# Designing a minibinder for the TNT 1-94 Pol polyprotein

The target is a sequence from the retrovirus-related Pol polyprotein of transposon TNT 1-94, from fabids, and may represent a single domain. Its site is almost entirely helical, mixing hydrophobic side chains with a basic stretch and an acidic patch.

Target sequence: MARETSAAAMRTKLEKLYMRKSLMNRLYLKQRLYSFKMQEGKSIKDQMDEFNKIIDDLANVYVKIDDEDQAVKLLSSLPKSYEHFVDAMLYGREQKLTLEEVQSALNSKELKKK

Starting binder: MEESFIEKLLKLFNSNIENYEEFVKRAKKIFKEFEEEILEEIKEESEDDDELGKLLRRFDKKILEELKEDFNELIEEFKKLKRKQ

The binder has three helices, and the third supplies most of the interface. All structures and binding effects here come from computational predictions of the complex, not from measurements. Each round mutates the working design, meaning the best binder so far, and only improvements carry forward.

## Round 1

What follows from mutating leucine 55 to alanine and arginine 58 to leucine?

The pair is predicted to be strongly deleterious. On helix 3, Ala55 still touches target Val72, but Leu58 cannot replace arginine's salt bridges to target Glu68 and Asp69. Lost charge pairing and thinner packing may both contribute.

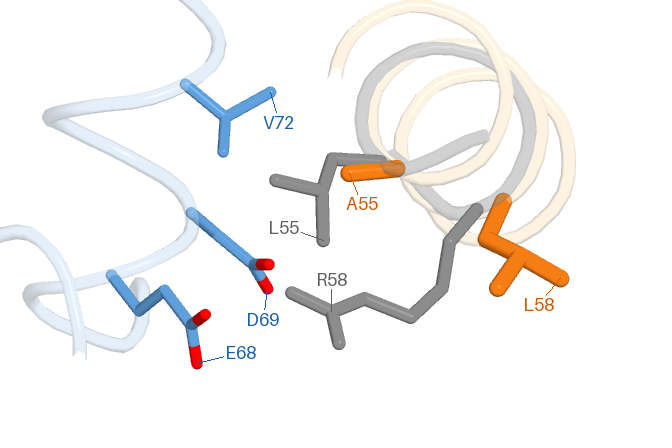
Leucine 55 to alanine and arginine 58 to leucine (old side chains gray, new orange) beside target Glu68, Asp69 and Val72 (blue). Each close-up shows one of several predicted models, with close polar atoms joined by dashes; a bond that most other predictions lack is treated as absent in the text.

## Round 2

How do leucine 9 to isoleucine, leucine 52 to asparagine and lysine 84 to arginine fare?

They are computed to be highly unfavorable. Ile9 retains target Met24, and position 84 stays unengaged. Asn52 keeps target Leu90 but loses Ser76, and a polar amide probably suits this largely hydrophobic patch poorly.

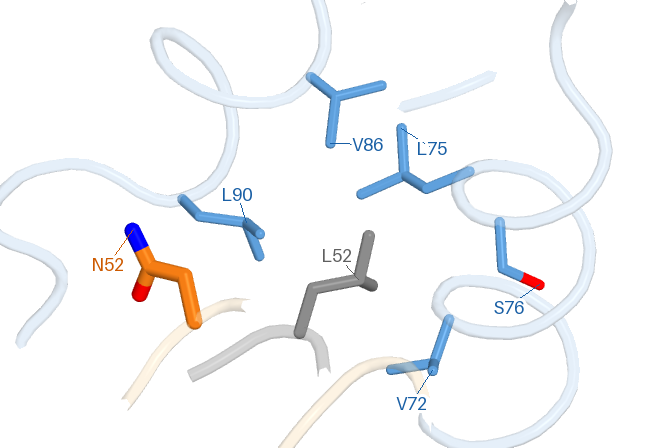
Leucine 52 to asparagine, near target Ser76 and Leu90.

## Round 3

What about phenylalanine 71 to valine, glutamate 73 to aspartate and glutamate 77 to serine?

A much weaker binder is expected. Asp73 still meets target Leu23, but Ser77 loses packing against target Met19. Position 71 only grazes the target either way, so shrinking it may instead disturb the binder's own core.

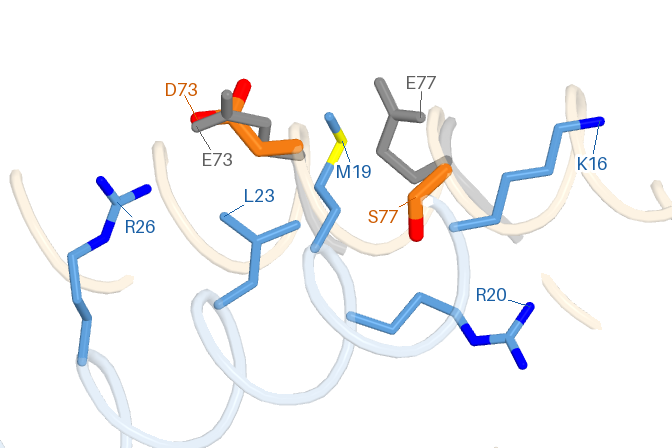
Glutamate 77 to serine and glutamate 73 to aspartate, near target Met19 and Leu23.

## Round 4

What comes of phenylalanine 59 to methionine, aspartate 70 to glutamate and phenylalanine 78 to tryptophan?

The combination is predicted to be severely deleterious. The binder cannot be placed reliably, leaving its new contacts unknown. Phe59 had packed against target Leu33, Asp69 and Lys73, while Asp70 bridged target Arg26 and Lys30; either fit may depend on exact shape.

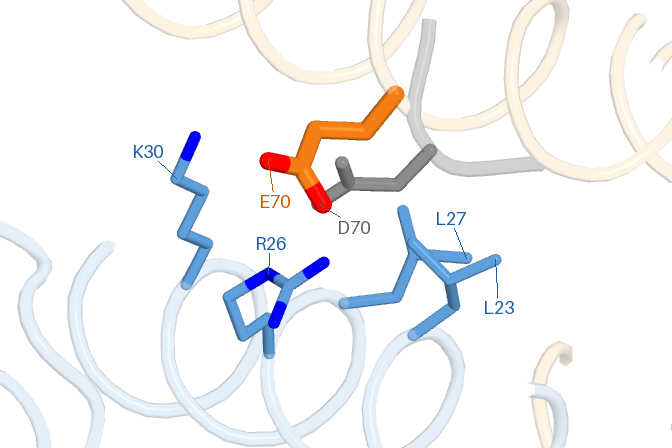
Aspartate 70 to glutamate, near target Arg26 and Lys30.

## Round 5

How does the design respond to glutamate 66 to aspartate, aspartate 70 to histidine and glutamate 77 to serine?

This set is computed to be very unfavorable, with no dependable binding arrangement. Both Glu66 and Asp70 had paired with target Lys30, so shortening one acid and removing the other plausibly undermines recognition of the basic stretch.

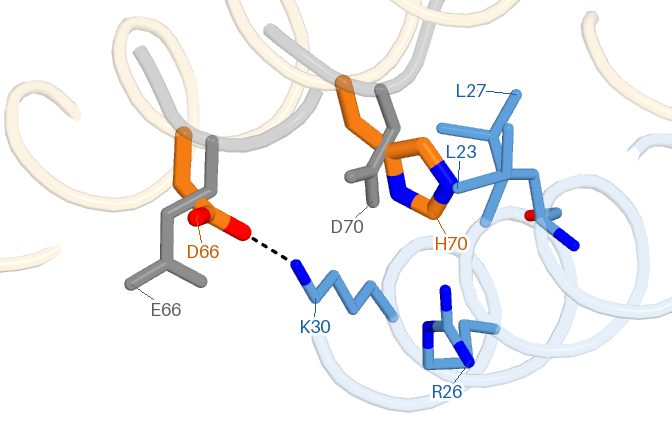
Aspartate 70 to histidine and glutamate 66 to aspartate, near target Arg26 and Lys30.

## Round 6

What happens with phenylalanine 59 to tryptophan, lysine 62 to histidine and aspartate 70 to tyrosine?

The result is expected to be a far weaker binder, and its placement is uncertain. Lys62 had formed salt bridges with target Asp66 and Asp69. Replacing both it and Asp70 with rings probably sacrifices charge pairing, while Trp59 may crowd its site.

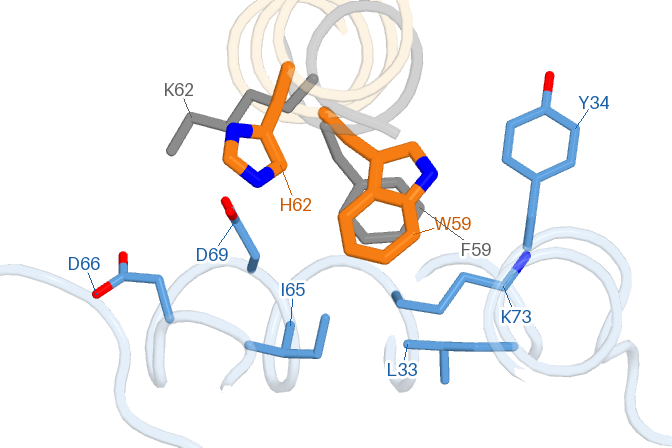
Phenylalanine 59 to tryptophan and lysine 62 to histidine, near target Leu33, Asp66 and Asp69.

## Round 7

What do phenylalanine 34 to methionine, glutamate 37 to isoleucine and lysine 80 to glutamate do?

They are predicted to be deleterious. On helix 2, Met34 loses the ring's packing against target Gln31 and Tyr34, and Ile37 makes no lasting contact. Glu80 gains a salt bridge to target Lys16, apparently too little compensation, while Asp70 loses its bridge to target Arg26.

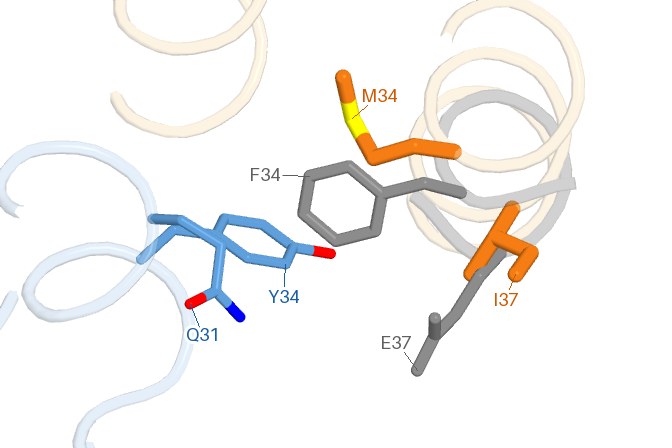
Phenylalanine 34 to methionine and glutamate 37 to isoleucine, near target Gln31 and Tyr34.

## Round 8

Where do isoleucine 38 to leucine, arginine 58 to tyrosine and phenylalanine 59 to isoleucine lead?

The computed effect is strongly unfavorable, and no trustworthy complex emerges. Ile38 had rested against target Tyr34. Losing Arg58's charge and Phe59's ring beside the acidic patch is a likely cause, though neither is tested alone.

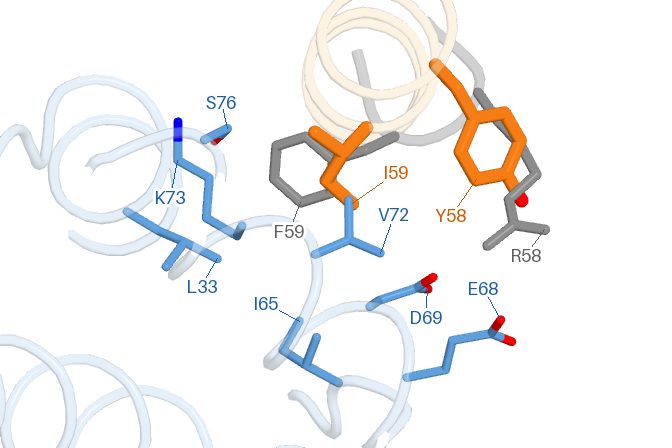
Phenylalanine 59 to isoleucine and arginine 58 to tyrosine, near target Leu33, Glu68 and Asp69.

## Round 9

What results from glutamate 66 to serine, phenylalanine 78 to histidine and lysine 84 to leucine?

The trio is predicted to be beneficial and enters the working design. Ser66 trades a salt bridge with target Lys30 for a hydrogen bond. Two previously idle positions engage: His78 hydrogen-bonds to target Arg20, and Leu84 packs against target Thr12. Binder Leu81 also gains target Lys13 and Leu17, suggesting that the benefit comes from extending the interface along helix 3.

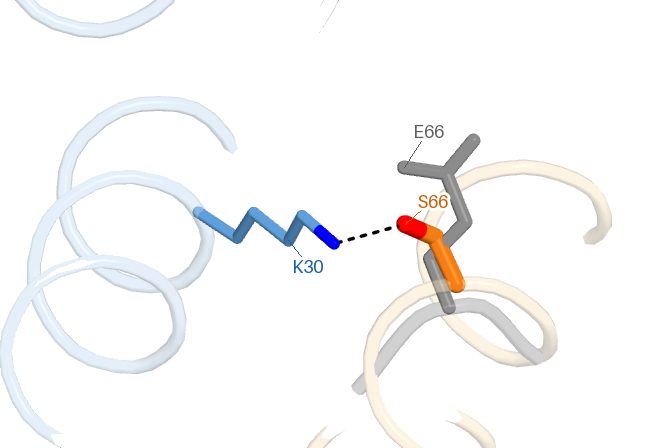
Glutamate 66 to serine, beside target Lys30.

## Round 10

How do glutamate 7 to glutamine and glutamate 77 to asparagine fare?

A stronger binder is expected, so both mutations carry forward. Asn77 exchanges a salt bridge to target Lys16 for packing and a hydrogen bond to its backbone, while retaining target Met19. That fit may explain the gain, although His78 loses its hydrogen bond. Position 7 has no steady contact, but removing its charge could also matter.

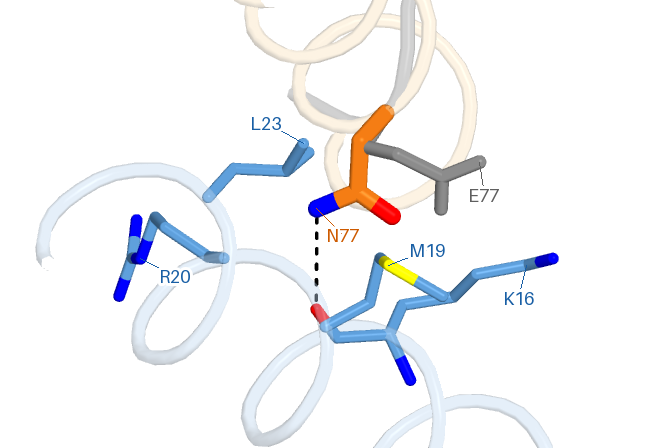
Glutamate 77 to asparagine, near target Lys16 and Met19.

## Round 11

What about isoleucine 6 to valine, isoleucine 63 to leucine and leucine 81 to isoleucine?

These are predicted to be neutral and are not kept. On helix 1, Val6 adds packing and a backbone hydrogen bond with target Gln31. Leu63 preserves the old contacts, while Ile81 loses target Lys13 and Arg20. Gains and losses may cancel.

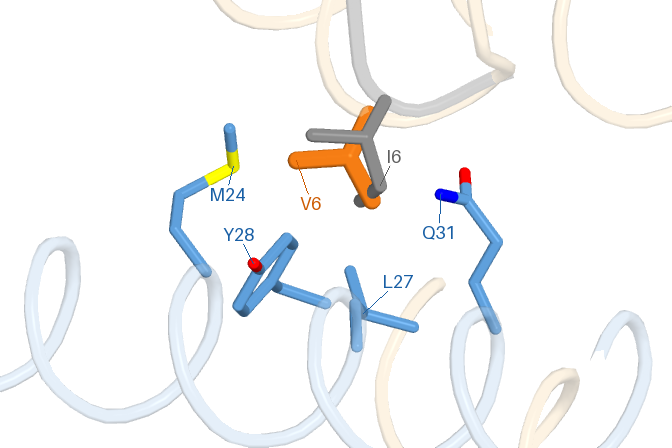
Isoleucine 6 to valine, near target Leu27, Tyr28 and Gln31.

## Round 12

What follows from asparagine 14 to alanine, leucine 55 to methionine and lysine 80 to glutamate?

Computed binding is essentially unchanged. Position 14 stays off the interface, and Met55 covers target Val72 as leucine did. Glu80 removes a like-charge pairing with target Lys16 but forms no salt bridge here.

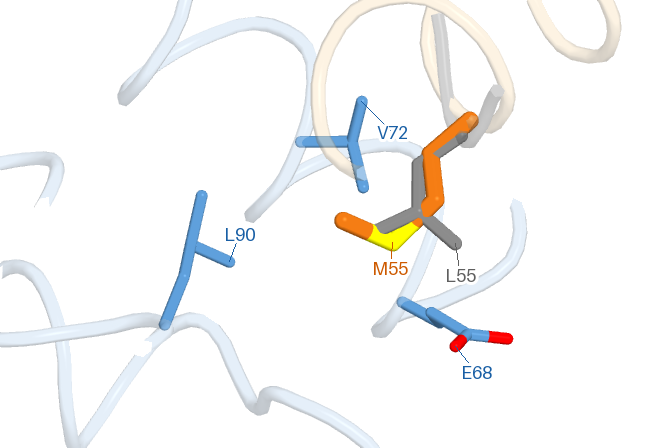
Leucine 55 to methionine, beside target Val72.

## Round 13

What happens with lysine 62 to arginine, leucine 74 to tryptophan and glutamine 85 to histidine?

Together they are predicted to be highly deleterious. Arg62 bridges target Asp69 but loses Asp66, and His85 is unengaged. Leu74 had nestled among target Arg20, Leu23 and Met24; tryptophan keeps only Leu23, suggesting that it is too bulky.

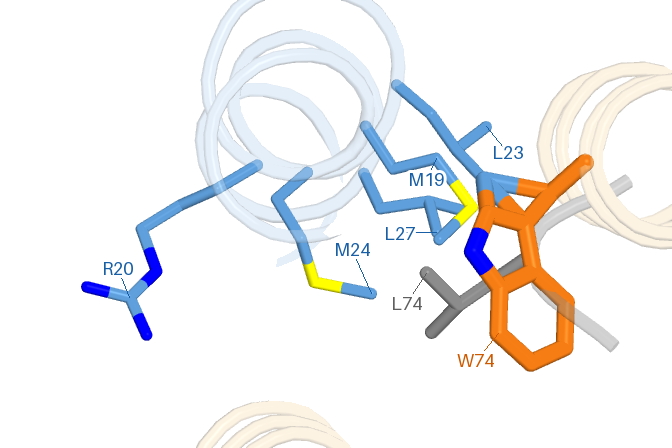
Leucine 74 to tryptophan, near target Arg20, Leu23 and Met24.

## Round 14

What do phenylalanine 34 to leucine, glutamate 37 to proline and glutamine 85 to asparagine do?

The predicted effect is neutral. Leu34 loses target Tyr34 and only brushes Gln31, perhaps offset by Asn85's new hydrogen bond to target Lys13. Pro37 remains peripheral, and the contacts do not explain why this usual helix breaker is tolerated.

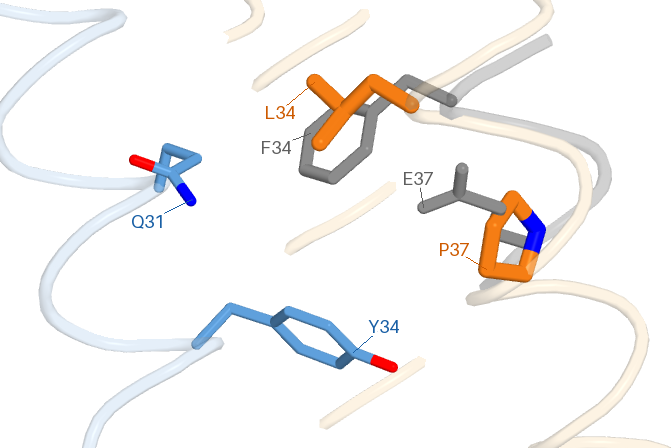
Phenylalanine 34 to leucine and glutamate 37 to proline, near target Gln31 and Tyr34.

## Round 15

How does the design respond to phenylalanine 5 to methionine and isoleucine 38 to valine?

It is expected to bind about equally well. Met5 gives up packing against target Leu27, while Val38 retains target Tyr34. A new backbone hydrogen bond between binder Ile6 and target Gln31 may compensate.

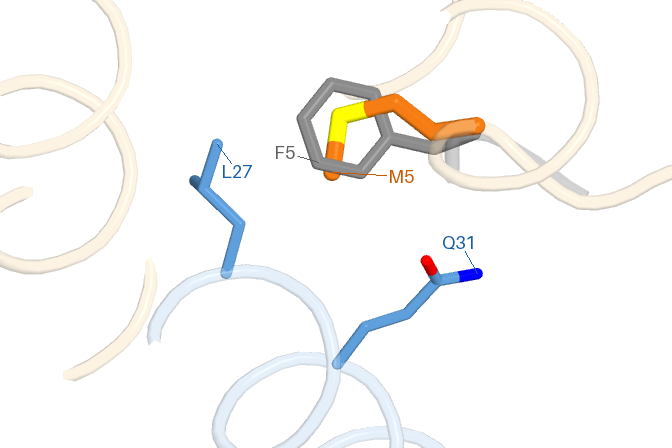
Phenylalanine 5 to methionine, near target Leu27 and Gln31.

## Round 16

What comes of glutamate 37 to tryptophan, phenylalanine 59 to histidine and glutamate 73 to glutamine?

The set is computed to be unfavorable. Trp37 gains target Tyr34 as binder Phe34 loses it, and Gln73 retains target Leu23. His59 loses target Leu33, suggesting that a smaller, more polar ring fills this spot less well.

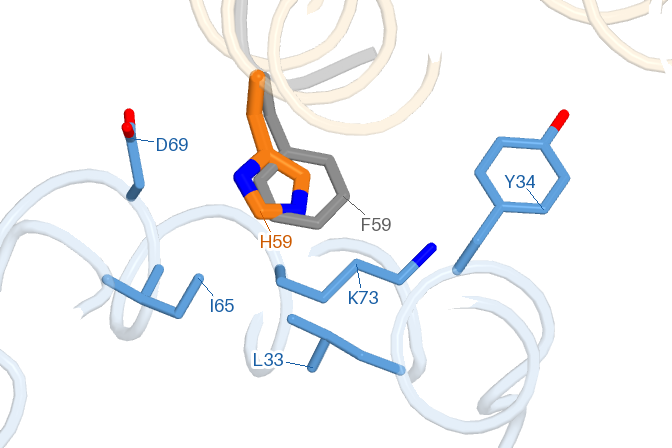
Phenylalanine 59 to histidine, near target Leu33, Asp69 and Lys73.

## Round 17

What if leucine 55, serine 66 and asparagine 77 all change to tryptophan?

A much weaker binder is expected. Each ring touches additional target residues, but the hydrogen bonds to target Lys30 and Lys16 vanish. Binder Leu56 and Ile63 also lose target Val72 and Lys30, respectively, so the bulk probably displaces neighboring packing.

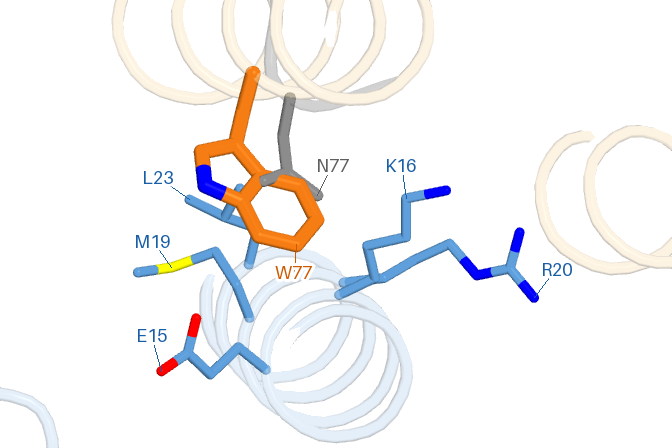
Asparagine 77 to tryptophan, near target Lys16, Met19, Arg20 and Leu23.

## Round 18

Where do isoleucine 38 to valine and glutamate 41 to histidine lead?

The pair is predicted to be neutral. Val38 again holds target Tyr34, which position 41 only skims before and after. This edge of helix 2 appears tolerant.

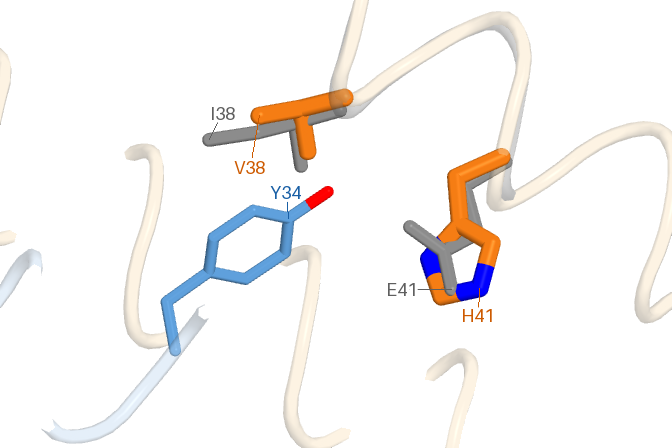
Isoleucine 38 to valine and glutamate 41 to histidine, beside target Tyr34.

## Round 19

What results from isoleucine 6 to valine, glutamate 41 to asparagine and serine 66 to glutamate?

Little change in binding is computed, and the working design stands. Val6 and Asn41 gain hydrogen bonds with target Gln31 and Tyr34, respectively, while binder Asp70 and Leu81 lose some packing. Glu66 restores the salt bridge to target Lys30, hinting that serine was not essential to the gain in round 9.

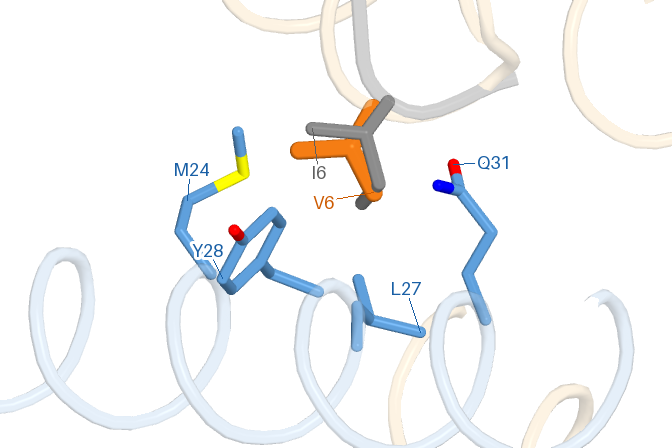
Isoleucine 6 to valine, beside target Leu27, Tyr28 and Gln31.

## What this target wants from a binder

The best design comes from round 10 and is expected to be a stronger binder than the start. It carries glutamate 7 to glutamine, glutamate 66 to serine, glutamate 77 to asparagine, phenylalanine 78 to histidine and lysine 84 to leucine.

Final binder: MEESFIQKLLKLFNSNIENYEEFVKRAKKIFKEFEEEILEEIKEESEDDDELGKLLRRFDKKILESLKEDFNELIENHKKLKRLQ

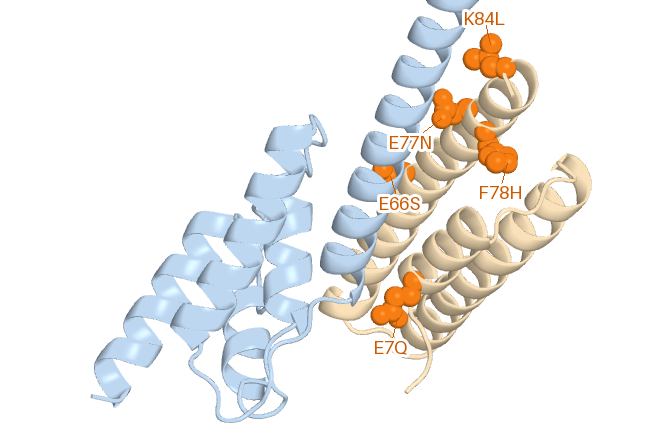
The final complex, with the target pale blue, the binder pale orange and mutated side chains as orange spheres.

Because mutations came in groups, individual preferences are inferences. The predictions favor a long third helix with matched charges: Arg58 and Lys62 facing target Asp66, Glu68 and Asp69, and Asp70 facing target Arg26 and Lys30. They favor phenylalanine at binder position 59, leucine at 52 and 74, and leucine or methionine at 55. Serine or glutamate serves at 66, while Asn77, Leu81 and Leu84 extend the interface across target Thr12 through Arg20.

Helices 1 and 2 add hydrophobic cover for target Met24, Leu27 and Tyr34, and accept several conservative substitutions. The predictions disfavor removing the matched charges, replacing Phe59, making position 52 polar, shrinking position 77 to serine, or crowding the contact face of helix 3 with tryptophan.